Side-chain replacements in a minibinder for FliS

The starting design is a 70-residue minibinder of three helices, for which modelling finds no reliable resting place on the target, the flagellar secretion chaperone FliS from Eubacteriales. All structures and binding effects here are model predictions, and experiments might show otherwise.

Target sequence: MALKNPYAKYANERVTTASPAELTLMLYEGAIKFCNIAKLDIEKGELGDAMGNVQKARKIIVELQSTLDFQYPVAKDFDIIYNYIFQLMVTANREHTVEAVDAILVELRELRDAWKQVMKAAKNPT

Starting binder: MYTLEELQREARKYFDKIFSEKGSQELRAAVLVLGVLVSIAKDGSASPEIRKAAREIAREKLEYIKERMQ

Predicted structure:
């Protein structure tokens, strides 16, 4: 379980090429991709497709959240972020606007960038 | 500049503030991620490299937040 023990990901990174941390980053990138596609769909007036793509991003966030391990204090911080992202996705589903999807992207990109920087430090052994 | 204890205290302060009033989406995202970074920096089971990186990134986030919240 990659996110049920976020600290186990750090312990295993030297052993594998597809670490739990790398899988988490791929999931964030996937959620971002689906939201970018949803914006294009809205701009084309294809609101059904747009909300389908937001739903795909939501499923990724649900997966990440369902694997959180609350034995570790950081899981509470991730849970707060994921719940807020869900609120933003509800707003996007109600409003069908680029602005509402952009709000999701701001949160996802900030989280992805911070995770990427932490991973980068883990890959620079001393 | 910021010790880990100071980062934690500032992170809590801005978390309480950003959710009790309207802030920009970018500020809110930064405040939420700051909380994660402080928790990683405090984790004794994480490698020294990870804890150091989390602390440095947390300092950068805190300075960004302070510049934009009055």
């Amino acid at each position: 379980m990659a996110l049920k023990n976020p600290y186990a990901k750090y312990a295993n990174e030297r052993v594998t090429t597809a670490s739990p941390a790398e899988l988490t980053l791929m999931l964030y990138e996937g959620a971002i991709k689906f939201c970018n596609i949803a914006k294009l769909d809205i701009e084309k007036g294809e609101l059904g497709d747009a909300m389908g793509n937001v739903q795909k991003a939501r499923k990724i966030i649900v997966e990440l959240q369902s694997t959180l391990d609350f034995q570790y204090p950081v899981a509470k911080d991730f849970d707060i972020i994921y719940n807020y992202i869900f609120q933003l996705m509800v707003t996007a589903n109600r409003e069908h606007t680029v602005e509402a999807v952009d709000a999701i992207l701001v949160e996802l990109r900030e989280l992805r960038d911070a995770w990427k920087q932490v991973m980068k430090a883990a890959k620079n052994p001393t | 500049m910021y010790t880990l204890e100071e980062l934690q205290r500032e992170a809590r302060k801005y978390f309480d503030k950003i959710f009790s009033e309207k802030g920009s989406q970018e500020l809110r995202a930064a405040v939420l991620v700051l909380g994660v970074l402080v928790s990683i920096a405090k984790d004794g089971s994480a490698s020294p490299e990870i804890r150091k990186a989390a602390r440095e990134i947390a300092r950068e986030k805190l300075e960004y937040i302070k510049e934009r919240m009055q």

Each step alters the current lead, initially the starting design, and is judged against it. Replaced residues always belong to the binder.

The first step puts isoleucine in place of Val36, in helix 2, where no partners can yet be assigned. This probably impairs binding. The binder remains unplaced, so no contact explains the cost of the extra carbon.

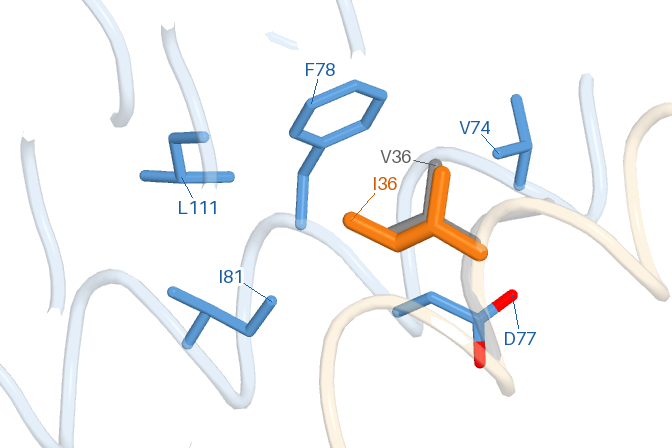
Isoleucine in place of Val36 near target Asp77, Phe78 and Ile81, with the old side chain gray, the new one orange and target residues blue. Here and below, any dashes link polar atoms that lie close in one sampled model; the text follows the consensus of the predictions, so the two can differ.

Next comes glutamine in place of Ser45, a residue without known partners in the loop between helices 2 and 3. The replacement reduces predicted affinity. The longer polar side chain brings no definite placement, and the cause is unclear.

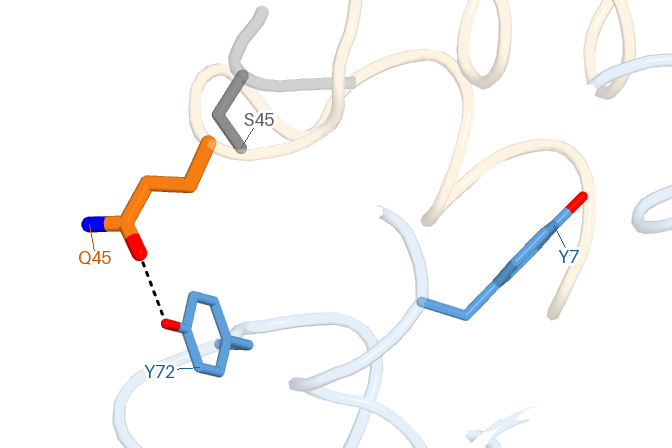
Glutamine in place of Ser45, with target Tyr7 and Tyr72.

Aspartate in place of Glu26, in helix 2, is combined with isoleucine in place of Val36 and tyrosine in place of Ser45, all without established contacts. Predicted affinity goes down. With the complex still uncertain, the loss cannot be apportioned.

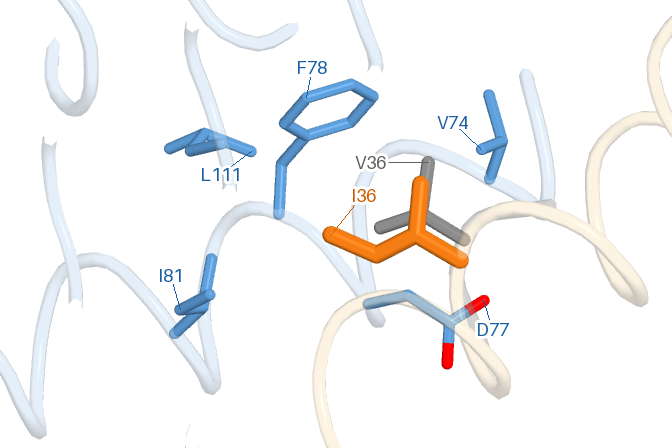
Isoleucine in place of Val36, with target Val74, Asp77, Phe78, Ile81 and Leu111.

Threonine in place of Ser45 accompanies methionine in place of Glu49, in helix 3; neither old residue has a known partner. The result is poorer predicted binding. Both add nonpolar surface, but no dependable interface emerges to explain their effect.

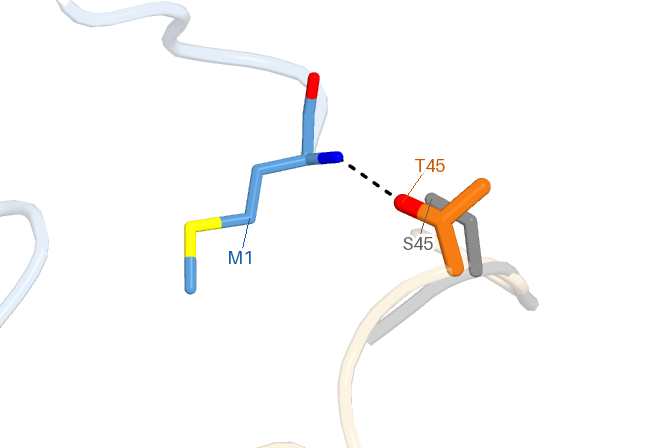
Threonine in place of Ser45 near target Met1, with the old binder laid onto the new pose.

Tyrosine in place of Gly35 adds a large ring to helix 2, at another position with unknown partners. Carrying it, the design is probably a weaker binder than the current lead. Its placement stays unresolved, as does the reason.

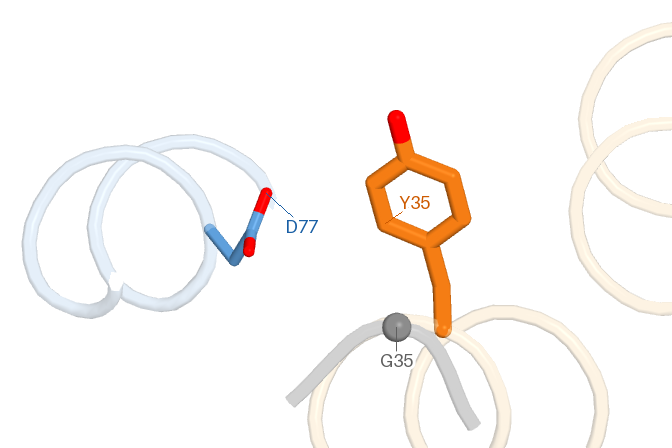
Tyrosine in place of Gly35, with target Asp77.

The next step puts valine in place of Ala30 and isoleucine in place of Val36, in helix 2, and serine in place of Ala54, in helix 3, none with assigned contacts. Together they probably improve binding, and all three pass into the current lead. The binder now has a defined seat: Val30 lies against target Glu110, Ile36 meets target Asp77, Phe78 and Ile81, and Ser54 grazes target Val118. Larger nonpolar side chains plausibly fill out the face of helix 2. Yet Ile36 was unfavorable alone, so the credit belongs to the combination.

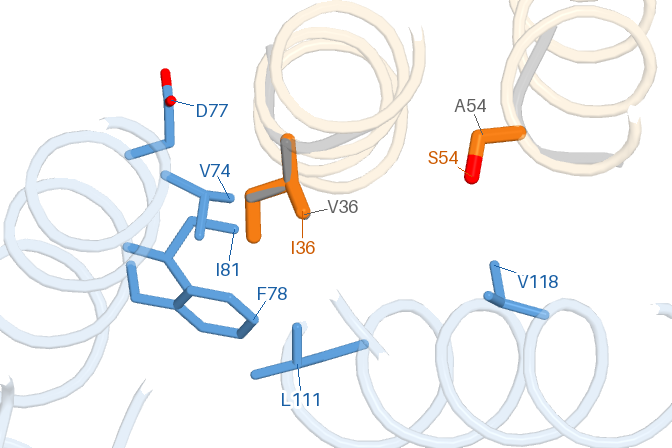
Isoleucine in place of Val36 and serine in place of Ala54, with target residues including Phe78, Ile81 and Val118.

Valine in place of Gly35 and glutamate in place of Ser39 both alter helix 2. The glycine brushes target Asp77, while the serine hydrogen-bonds to that aspartate and rests against target Val74. The pair sharply reduces predicted affinity, and the defined seat is lost. Glutamate may repel the aspartate, and valine may crowd it.

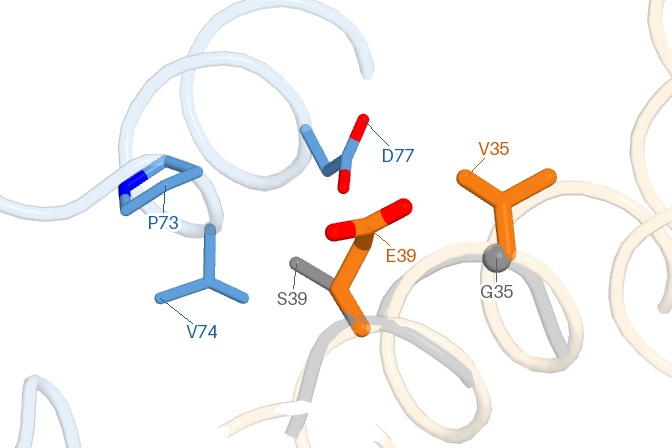
Glutamate in place of Ser39 and valine in place of Gly35, with target Pro73, Val74 and Asp77.

Lysine in place of Leu37 and alanine in place of Ile40, in helix 2, join isoleucine in place of Glu49. The old residues respectively skim target Val118, contact target Val74 and lean on target Pro125. Predicted affinity falls steeply, and the placement becomes uncertain. Adding charge and removing bulk beside two valines could both weaken nonpolar packing.

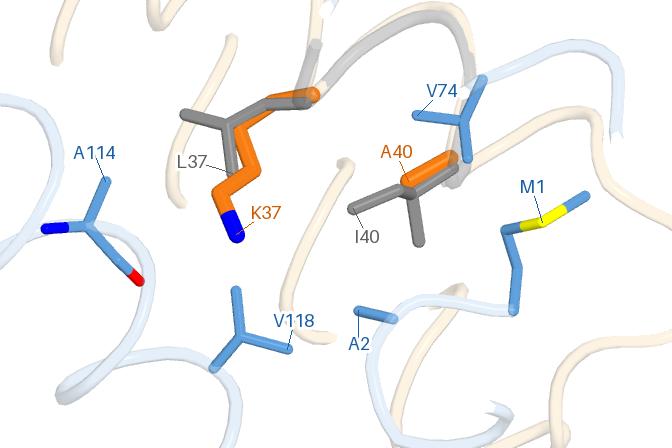
Lysine in place of Leu37 and alanine in place of Ile40, laid onto the earlier pose, with target residues including Val74 and Val118.

Phenylalanine in place of Ala46, in the loop, comes with glutamine in place of Glu56, in helix 3. Neither old residue touches the target consistently. The outcome is much better predicted binding, and both enter the current lead. Phe46 settles against target Val74, while Gln56 still has no regular partner. The ring may bury exposed nonpolar surface, although removing the glutamate's charge could also contribute.

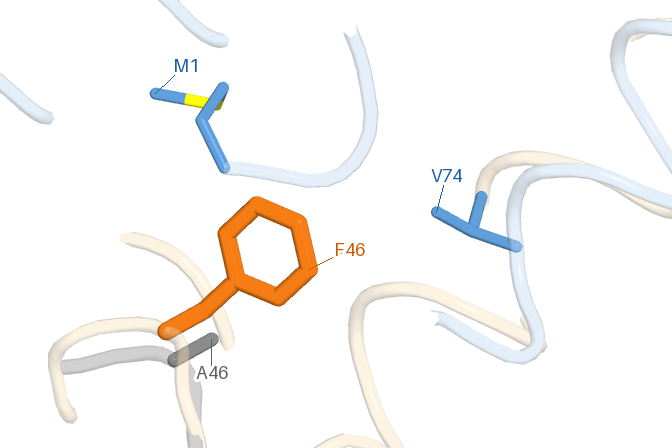
Phenylalanine in place of Ala46, with target Met1 and Val74.

Tyrosine in place of Phe19, in helix 1, is paired with serine in place of Glu49. The phenylalanine rests on target Tyr84 and the glutamate on target Pro125. This design is probably a far weaker binder than the current lead, and cannot be placed reliably. The added hydroxyl may be awkward to bury, or serine too short to reach the proline.

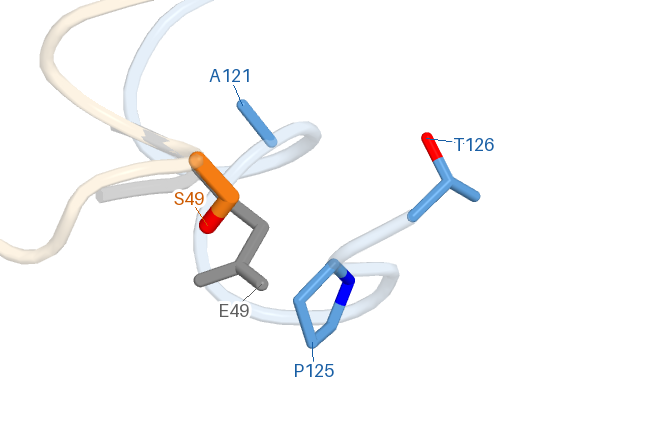
Serine in place of Glu49, with target Ala121, Pro125 and Thr126.

Isoleucine in place of Phe46 changes the contact with target Val74, while histidine in place of Lys61, in helix 3, changes a salt-bridge partner of target Glu110. These probably impair binding severely, and no clear arrangement survives. Histidine, shorter and mostly neutral, is unlikely to keep the bridge, and isoleucine lacks the ring's broad face.

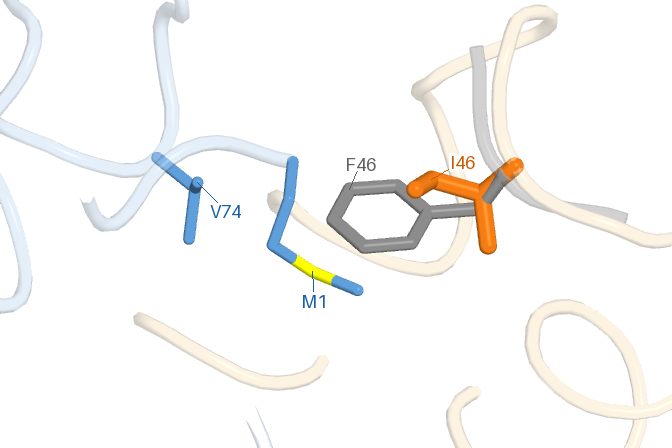
Isoleucine in place of Phe46, laid onto the earlier pose, with target Met1 and Val74.

Isoleucine in place of Arg28 concerns a helix 2 residue that hydrogen-bonds to target Tyr84. The replacement reduces predicted affinity. Ile28 still touches the tyrosine, but cannot form that bond, and the binder's Phe19 loses its own contact with the ring. Nonpolar contact here apparently does not repay those losses.

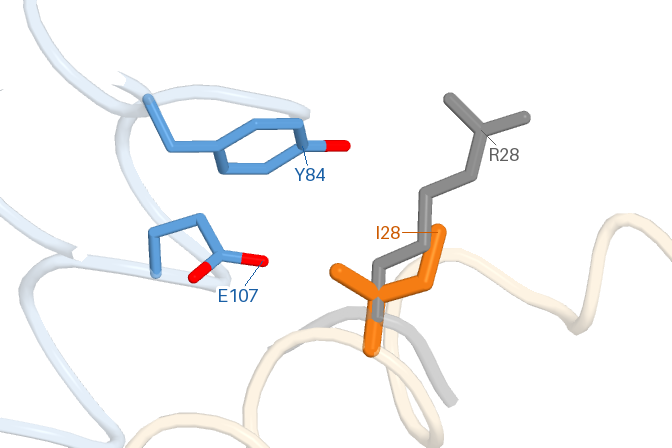
Isoleucine in place of Arg28, with target Tyr84 and Glu107.

Lysine in place of Ala29, in helix 2, accompanies arginine in place of Lys61, the partner of target Glu110. The alanine nestles among target Val106, Glu107 and Glu110, with a backbone hydrogen bond to Glu107. Predicted affinity drops greatly, and the placement dissolves. Despite its complementary charge, lysine may be too large here, though the arginine could share responsibility.

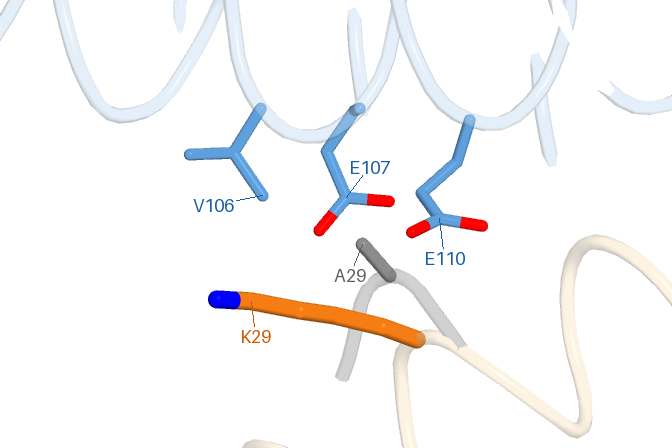
Lysine in place of Ala29, with target Val106, Glu107 and Glu110.

Histidine in place of Asp43 alters a loop residue in only glancing contact with target Pro73. The result is much poorer predicted binding, with no dependable seat. So light a contact does not explain this; aspartate may help shape the loop.

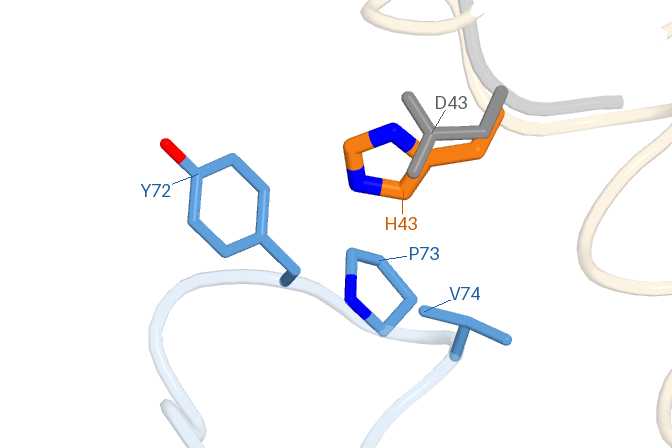
Histidine in place of Asp43, with target Tyr72, Pro73 and Val74.

Leucine in place of Phe19, asparagine in place of Ser45 and glycine in place of Ser54 come together. The phenylalanine lies against target Tyr84, and the serines lightly touch target Tyr72 and Val118, respectively. The design is probably a far weaker binder than the current lead. Leu19 and Gly54 lose regular contact, while Asn45 presses closer to target Tyr72. The binder's Glu26 and Ile57 gain contacts with target Val106 and Val118, and its Lys52 hydrogen-bonds to the backbone of target Thr126. These gains may be outweighed by the lost aromatic contact or by glycine loosening helix 3.

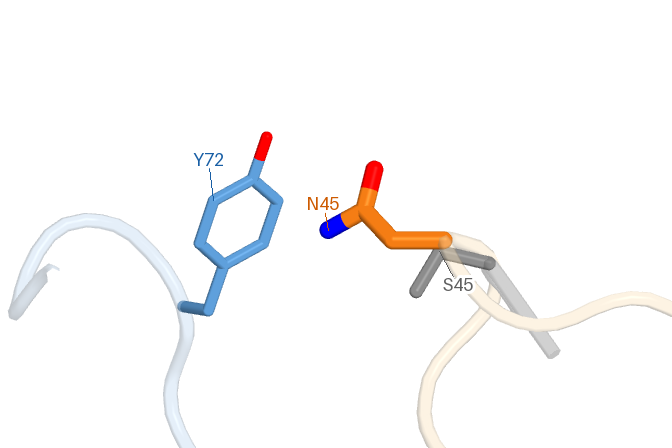
Asparagine in place of Ser45, with target Tyr72.

In helix 2, alanine in place of both Val33 and Ile36 accompanies arginine in place of Leu37. The valine contacts target Glu110 and Leu111, the isoleucine target Asp77, Phe78 and Ile81, and the leucine just reaches target Val118. This probably impairs binding greatly, leaving the binder unplaced. The alanines would hollow out the interface's nonpolar center, while arginine adds charge beside it.

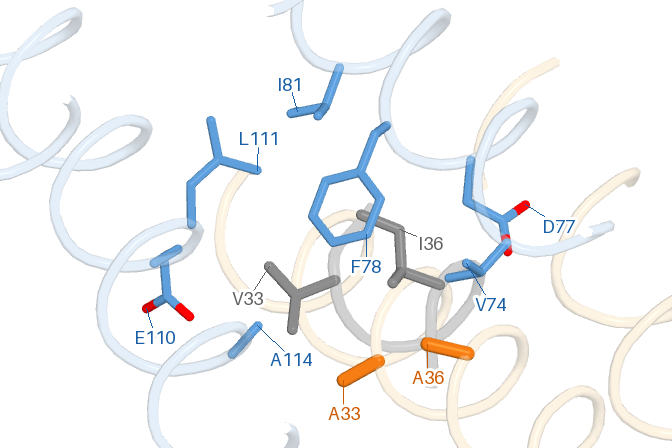
Alanine in place of Ile36 and Val33, with target residues including Phe78, Ile81 and Leu111.

Methionine in place of Ile50 alters a helix 3 residue resting on target Ala122. The replacement greatly enhances predicted affinity and joins the current lead. Met50 lies against target Trp115 and Val118, and the binder's Ile40, Phe46 and Glu49 gain contacts with target Trp115, Ala2 and Ala122, respectively. The flexible, unbranched side chain seems to reach a nonpolar patch that isoleucine misses, letting its neighbors settle closer.

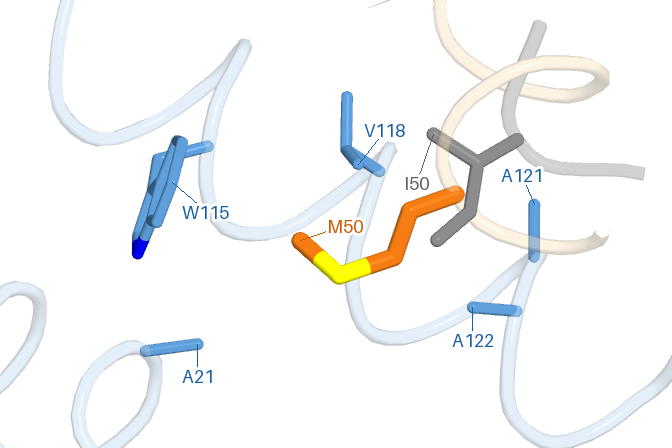
Methionine in place of Ile50, with target residues including Trp115, Val118 and Ala122.

Proline in place of Ala29, lysine in place of Ser39 and histidine in place of Phe46 are combined. The alanine sits against target Val106, Glu107 and Glu110, the serine bonds to target Asp77, and the phenylalanine covers target Met1, Ala2 and Val74. Predicted affinity plunges, and the arrangement becomes uncertain. Proline may distort helix 2, lysine may not fit, and histidine makes a nonpolar contact more polar.

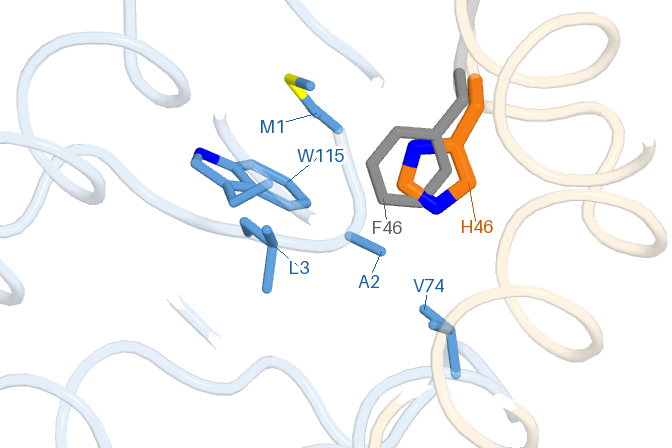
Histidine in place of Phe46, laid onto the earlier pose, with target residues including Met1, Ala2 and Val74.

Methionine in place of Ala29 changes only the residue tucked among target Val106, Glu107 and Glu110. The outcome is much poorer predicted binding, with no reliable placement. Bulk probably holds helix 2 away from the target and breaks the backbone hydrogen bond to its Glu107, a reading consistent with the lysine variant.

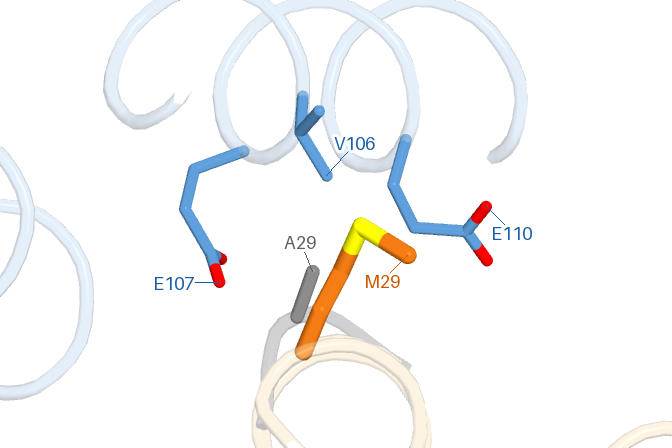
Methionine in place of Ala29, with target Val106, Glu107 and Glu110.

The best design overall carries Val30, Ile36, Phe46, Met50, Ser54 and Gln56. It has a well-defined modelled interface and is predicted to bind far better than the starting design.

Final binder: MYTLEELQREARKYFDKIFSEKGSQELRAVVLVLGILVSIAKDGSFSPEMRKASRQIAREKLEYIKERMQ

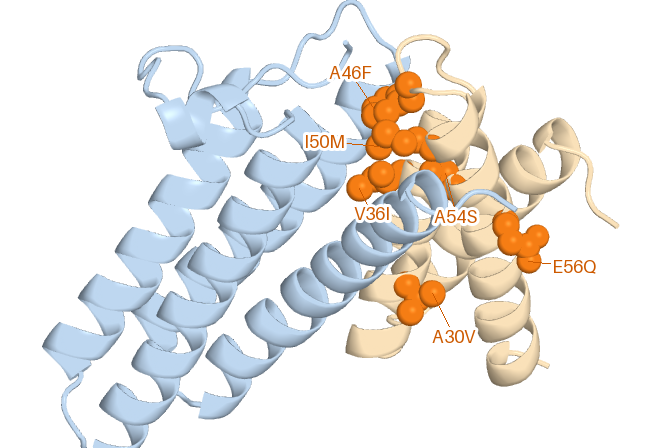
The whole final complex, with the target pale blue, the binder pale orange and side chains that differ from the start as orange spheres.

For this target, the predictions favor a closely fitted helix 2, with alanine at binder position 29 and branched nonpolar residues at 30, 33, 36 and 40, facing a surface that includes target Phe78, Ile81, Leu111 and Trp115. They favor flexible methionine at 50, against target Trp115 and Val118, and support phenylalanine at 46 and 19, beside target Val74 and Tyr84, though these rings were changed only in combinations.

Polar partners complete the modelled interface: the binder's Gln25 bonds to target Tyr84 and Glu107, Arg28 to target Tyr84, Ser39 to target Asp77, Ser45 to the backbone of target Ala2, and Lys61 pairs with target Glu110. Single replacements argue against bulk at binder position 29, a large ring at 35, isoleucine at 28 and histidine at 43. Less directly, the predictions discourage charge at 37 and 39 and smaller side chains in the nonpolar center.